Designing a nanobody against a LuxR-related regulator

The target is a LuxR C-terminal-related transcriptional regulator from Pseudoalteromonas fenneropenaei, or possibly one domain of it. The site is a partly hydrophobic helical surface flanked by loops. Every structure and outcome described here is a computational prediction, with nothing measured.

Target sequence: MKYRMVHRNVGNEEARMHSIRNRLSKRECDVFRFLLSGYSYQGIAERLFITKNTVKFHASNIYKKLNVLNRIELAAQYLPLINIDIQTIEESKVK

Starting nanobody: QVQLVESGGGLVQAGGSLRLSCAASGFTFSNYIIYWYRQAPGKEREWVAAIISGSGSTRYADSVKGRFTISRDNAKNTVYLQMNSLKPEDTAVYYCNVVALTDDGALRSYWGQGTQVTVSA

Modelled complex:
Amino acid sequence: MKYRMVHRNVGNEEARMHSIRNRLSKRECDVFRFLLSGYSYQGIAERLFITKNTVKFHASNIYKKLNVLNRIELAAQYLPLINIDIQTIEESKVK
Amino acid sequence: QVQLVESGGGLVQAGGSLRLSCAASGFTFSNYIIYWYRQAPGKEREWVAAIISGSGSTRYADSVKGRFTISRDNAKNTVYLQMNSLKPEDTAVYYCNVVALTDDGALRSYWGQGTQVTVSA
């Protein structure tokens, strides 16, 4: 959907992010961005200073609120909207 | 090692068709998405189409809907992009991108080298 946003230039990325922010809590928005950036649940937990179980809880709520079944479907629907290179982020976080 | 190799690019007149292929090897993930992206000189890379493993669900950028079709041959571990009614604006290097869910819950992203598509007026 990234090209759709580019094709409709004015505010498409902002409008989609605004819609997402309206549907998610502030903490869920933080987790959403990290999920799309490719971090493991443990990596997200470390960056947000919460437990891995809490990350999984937020992820489950995100899936429900955004009507997707899992992380792969979340990525499929929303990753084209985010101008982030997963390969670069994943390589820097591989341990 | 995961390798993605695109092929099928070339020079075509406006209104023509091309079929791109993305052959994957060394790939063992069960949950993944295959994307096509494109990048014209001096422009940002932009998303074109996606297909989800398992479900086979497809998605398209507005600019290509009705003209491009993404499909998959599971037996050959190959993804295709059928491009019809090509326009000069479709001129770009086309990239295959796989985003896979790892066993430890991360996403890993792999890119091919790209294949050039040039659409002449």

Numbering runs sequentially along each chain, with no antibody scheme. The binder initially rests CDR1 and CDR2 on the target's helical stretch from I72 to P80, while CDR3 reaches target G38, S40, R71 and I86. Each step makes substitutions in the incumbent, the best binder so far, which stays unless it is beaten.

What does G105E/Y110K do, when G105 makes a backbone hydrogen bond to target R71 and Y110 has no steady contact? Predicted affinity falls. E105 meets target S40 and Y41 and forms a salt bridge with K52, but the R71 bond is gone and the binder sits differently. A new charge pair evidently guarantees no gain.

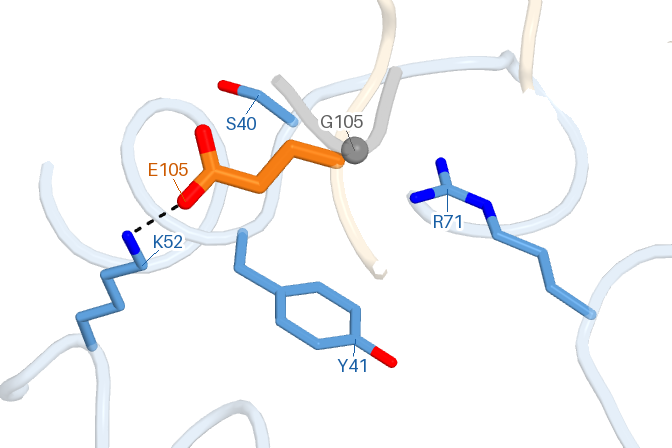
G105E near target S40, Y41, K52 and R71, with the old side chain gray, the new orange and target residues blue. Each close-up shows one of several predicted models, with close polar atoms joined by dashes; the text follows the consensus of the predictions, so the two can differ.

How does G105E fare within N31V/I33V/G105E, where N31 grazes target I72 and I33 lies against I72, A75 and A76? The modelled interaction gets stronger, making this the incumbent. Both valines contact target I72, and E105 rests on Y41 while keeping the R71 bond. A better hydrophobic fit around I72 is plausible, though the three share the credit.

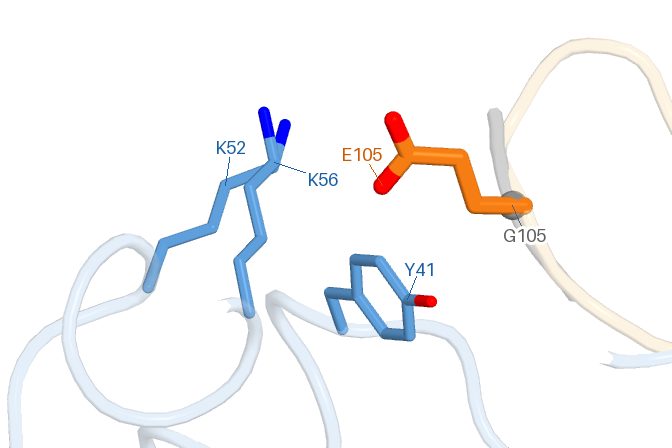
G105E near target Y41, K52 and K56.

What about L101Q/R108W, with L101 leaning on target R71 and R108 lacking a steady partner? The pair is predicted to be harmful. Both new residues only brush the target, and binder L107 loses target I86. Glutamine may be a poor replacement for leucine against the arginine's aliphatic stem.

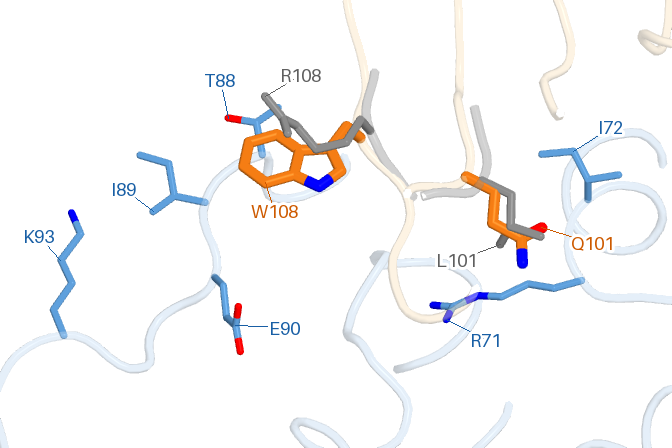
L101Q/R108W near target R71, I72, T88 and I89.

What follows from Y35Q/L107I? Y35 hydrogen-bonds to the backbone of target A75 and covers A76, L79 and P80, while L107 bonds to the G38 backbone and touches R71 and I86. Predicted affinity falls sharply. I107 keeps leucine's contacts, but Q35 merely skims target P80, so the missing ring is the likelier cause.

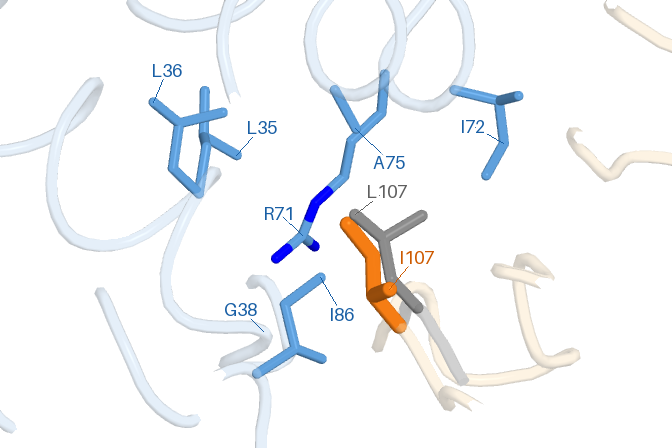
L107I near target G38, R71 and I86.

And Y35Q/R59N/L101Y, which also replaces R59 on target Q77 and L101 on target R71? It is predicted to be severely damaging. No reliable pose emerges, so contacts cannot explain it, although Y35Q is common to this step and the previous one.

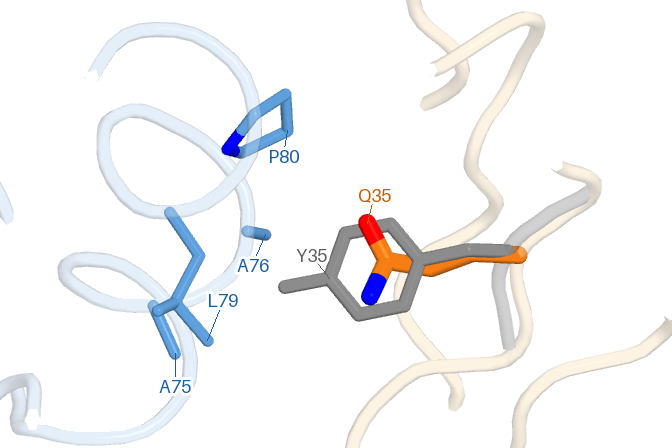
Y35Q laid onto the earlier pose, near target A75, A76, L79 and P80.

What happens with V99L/L101W, enlarging the residues on target I86 and R71 respectively? The modelled interaction gets much weaker. The binder cannot be placed with confidence, leaving crowding at the base of CDR3 as only a guess.

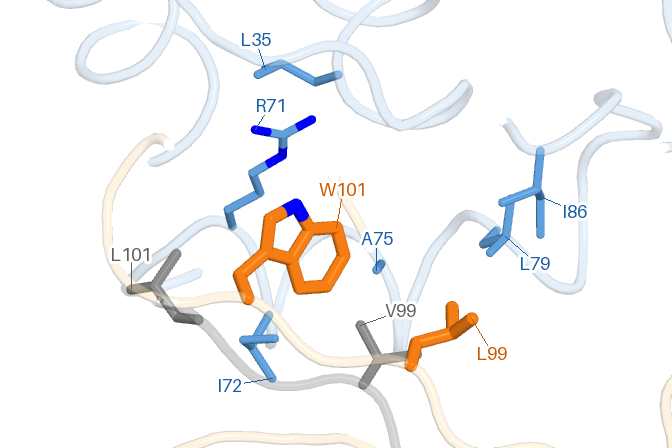
V99L/L101W near target R71, I72, L79 and I86.

How does Y35F/Y110W do, removing the hydroxyl that bonds to target A75 and changing the unengaged Y110? It is predicted to be beneficial and becomes the incumbent. F35 still covers target A76, L79 and P80, while W110 just reaches Q87. On this nonpolar patch, the ring seems to matter more than the hydrogen bond.

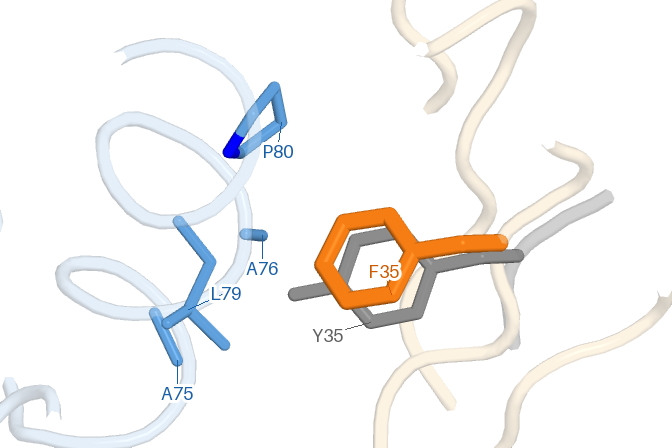
Y35F near target A75, A76, L79 and P80.

What of F35Y/L101Q, restoring that hydroxyl and replacing the leucine on target R71? Predicted affinity drops. The A75 bond returns, but Q101 moves to target I72 and binder V99 loses target L79. L101Q has now featured in two setbacks, though the tyrosine may contribute.

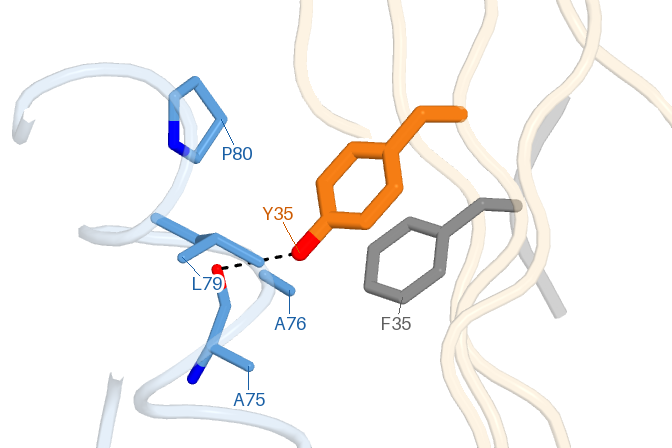
F35Y near target A75, A76, L79 and P80.

Where does V31A/A106M lead, shrinking the valine on target I72 and extending the alanine on target S40? It is predicted to be neutral and is not kept. A31 hardly reaches I72, M106 stays on S40, and binder E105 leaves target Y41. Binder L101 picks up target I72, perhaps compensating.

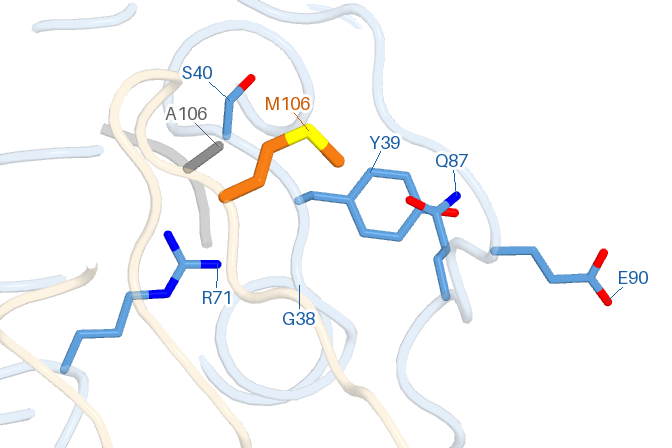
A106M near target G38, Y39, S40 and R71.

What about V31I/D104E, lengthening V31 on target I72 and D104 at the fringe of target S40? Predicted affinity is about level, so the incumbent stays. I31 keeps the same partner and E104 only grazes target S40 and Y41, suggesting that the added carbons bury little.

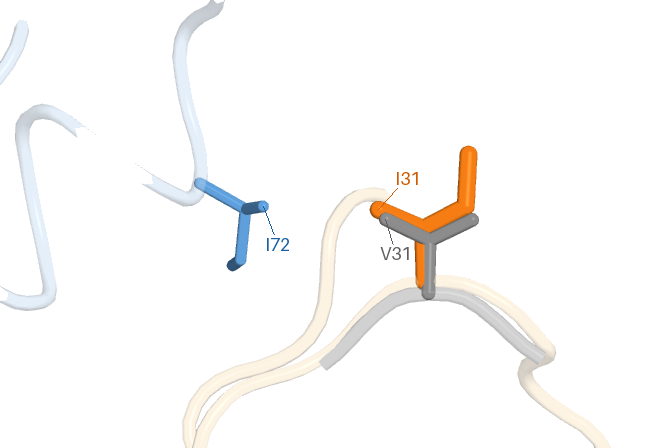
V31I beside target I72.

How does R59L/S109W fare, with R59 on target Q77 and S109 on target I86 and Q87? It is predicted to be tolerated, without displacing the incumbent. L59 adds target A76, and W109 trades Q87 for backbone bonds to S92. These gains may simply offset what the shifted pose gives up.

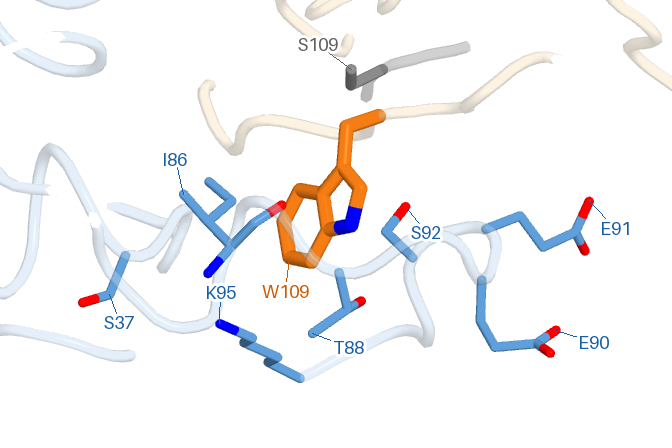
S109W near target I86, T88 and S92.

What does I52F/E105G bring, given binder I52 on target E73 and A76, and E105 on target Y41 and R71? It is predicted to be strongly deleterious. F52 adds target I72 as the pose moves, while G105 keeps the R71 bond but loses Y41. Either an oversized ring or the missing glutamate could be responsible.

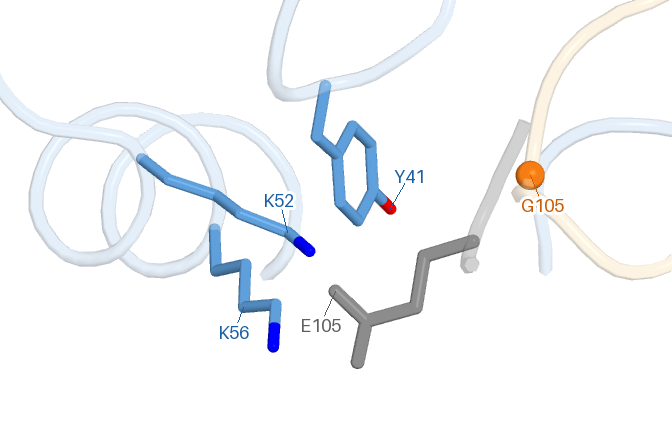
E105G near target Y41, K52 and K56.

What comes of V99P/R108K/S109T? V99 touches target L79 and I86, R108 now forms a salt bridge with E90, and S109 touches I86 and Q87. Predicted affinity falls steeply, and no dependable pose is found. Proline, lacking a backbone NH, may disrupt the strand entering CDR3, but its effect is not isolated.

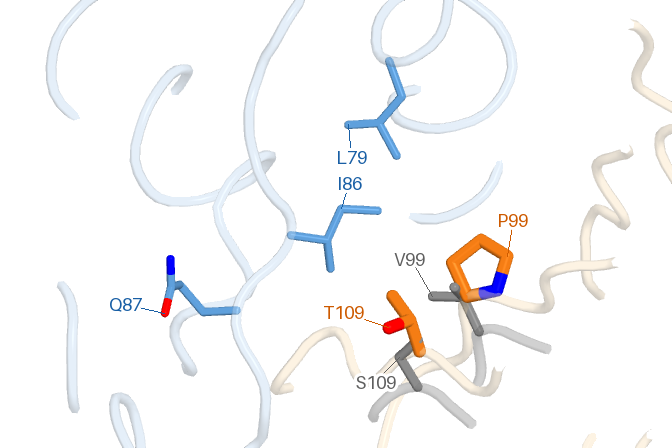
V99P/S109T near target L79, I86 and Q87.

And V99F/S109Y, placing rings at two positions that both touch target I86? The modelled interaction gets far weaker. F99 retains only target L79, although Y109 holds I86 and bonds to the Q87 backbone. Three different replacements of V99 have accompanied large losses, suggesting a tight requirement for its shape.

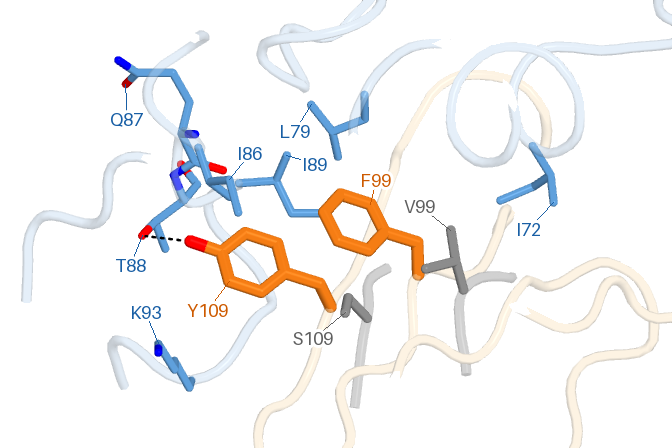
V99F/S109Y near target L79, I86 and Q87.

What does E105N/A106N do, putting amides where the binder meets target Y41, R71 and S40? It is predicted to be harmful. The asparagines add hydrogen bonds to Y41 and the S40 backbone, but binder L107 loses its backbone bond to target G38. That older bond may be worth more than both.

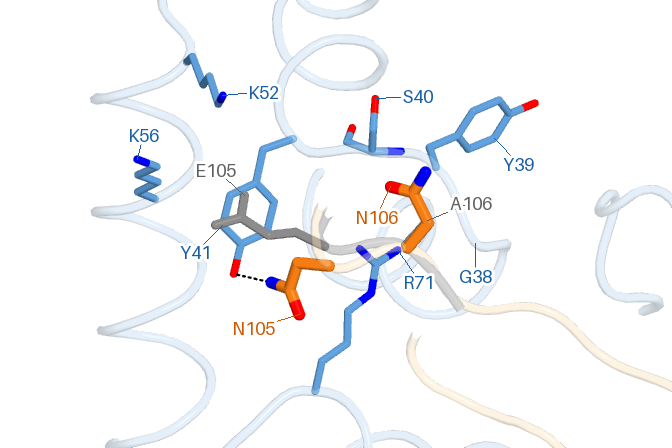
E105N/A106N near target G38, S40, Y41 and R71.

What about Y32I/E105W, where Y32 skims target I72 and E105 engages Y41 and R71? Predicted affinity falls a long way. I32 moves to target L36, W105 lands among I20, R21, C29, F32 and R33, and the binder's valines leave I72. Tryptophan may favor another patch at the expense of the original fit.

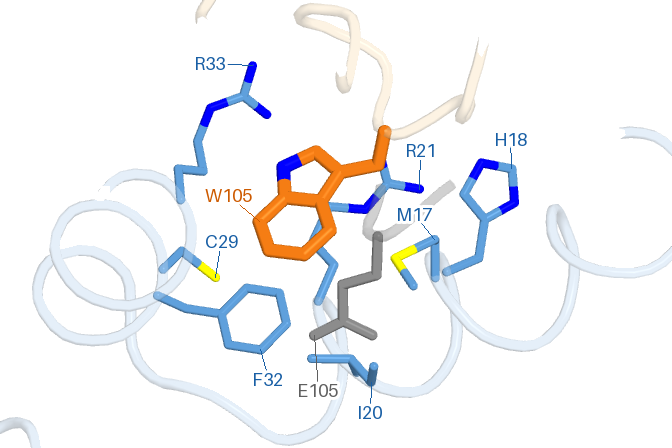
E105W, with the old binder laid onto the new pose, near target I20, R21, C29, F32 and R33.

How does V31R/L107Y fare, changing the valine on target I72 and the leucine on target G38, R71 and I86? It is predicted to be harmless but no better, and is dropped. Y107 keeps those contacts and adds target L36 and bonds to the R71 and A75 backbones. R31 scarcely touches I72, possibly cancelling any benefit.

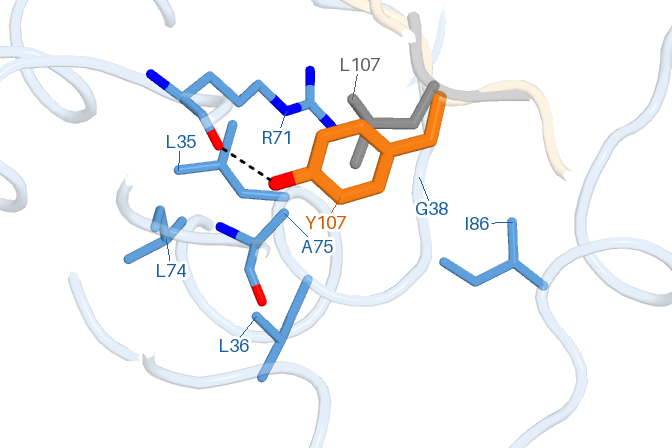
L107Y near target L36, G38, R71, A75 and I86.

What does S109T/W110K do, with S109 on target I86 and Q87, and W110 brushing Q87? It is predicted to be advantageous and is carried forward. T109 pairs backbone to backbone with target Q87 and I89, while K110 contacts little. Binder V2 and F29 gain target I89, and R108 bonds to the G38 backbone. Threonine's preference for extended strands may help, though both new residues appeared earlier in losing combinations.

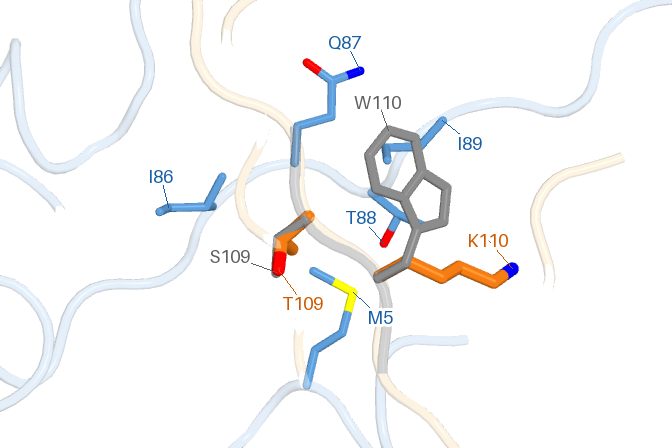
S109T/W110K, with the old binder laid onto the new pose, near target I86, Q87, T88 and I89.

The best design overall is therefore N31V/I33V/Y35F/G105E/S109T/Y110K, with a confidently modelled interface and far better predicted binding than the start.

Final sequence: QVQLVESGGGLVQAGGSLRLSCAASGFTFSVYVIFWYRQAPGKEREWVAAIISGSGSTRYADSVKGRFTISRDNAKNTVYLQMNSLKPEDTAVYYCNVVALTDDEALRTKWGQGTQVTVSA

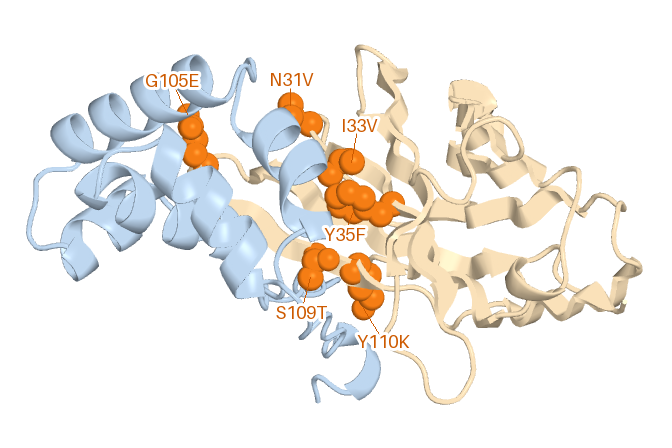
The final complex, with the target pale blue, the binder pale orange and side chains that differ from the start as orange spheres.

For this target, the predictions favor nonpolar cover over its helical surface: an aromatic ring at binder position 35, preferably phenylalanine, on target A76, L79 and P80, and compact branched side chains at binder 33, 52, 99 and 101 around target R71 to L79. Binder position 31 is more permissive. CDR3 does best holding the target's loops through its backbone, with E105 bonded to target R71 and resting on Y41, a hydrophobic residue at 107 bonded to target G38, and T109 paired with target Q87 and I89.

Since substitutions always came in groups, the warnings are provisional. The predictions argue against glutamine at binder 35, replacing V99 or L101, large rings at 52 or 105, and adding polar contacts at the cost of the existing backbone bonds.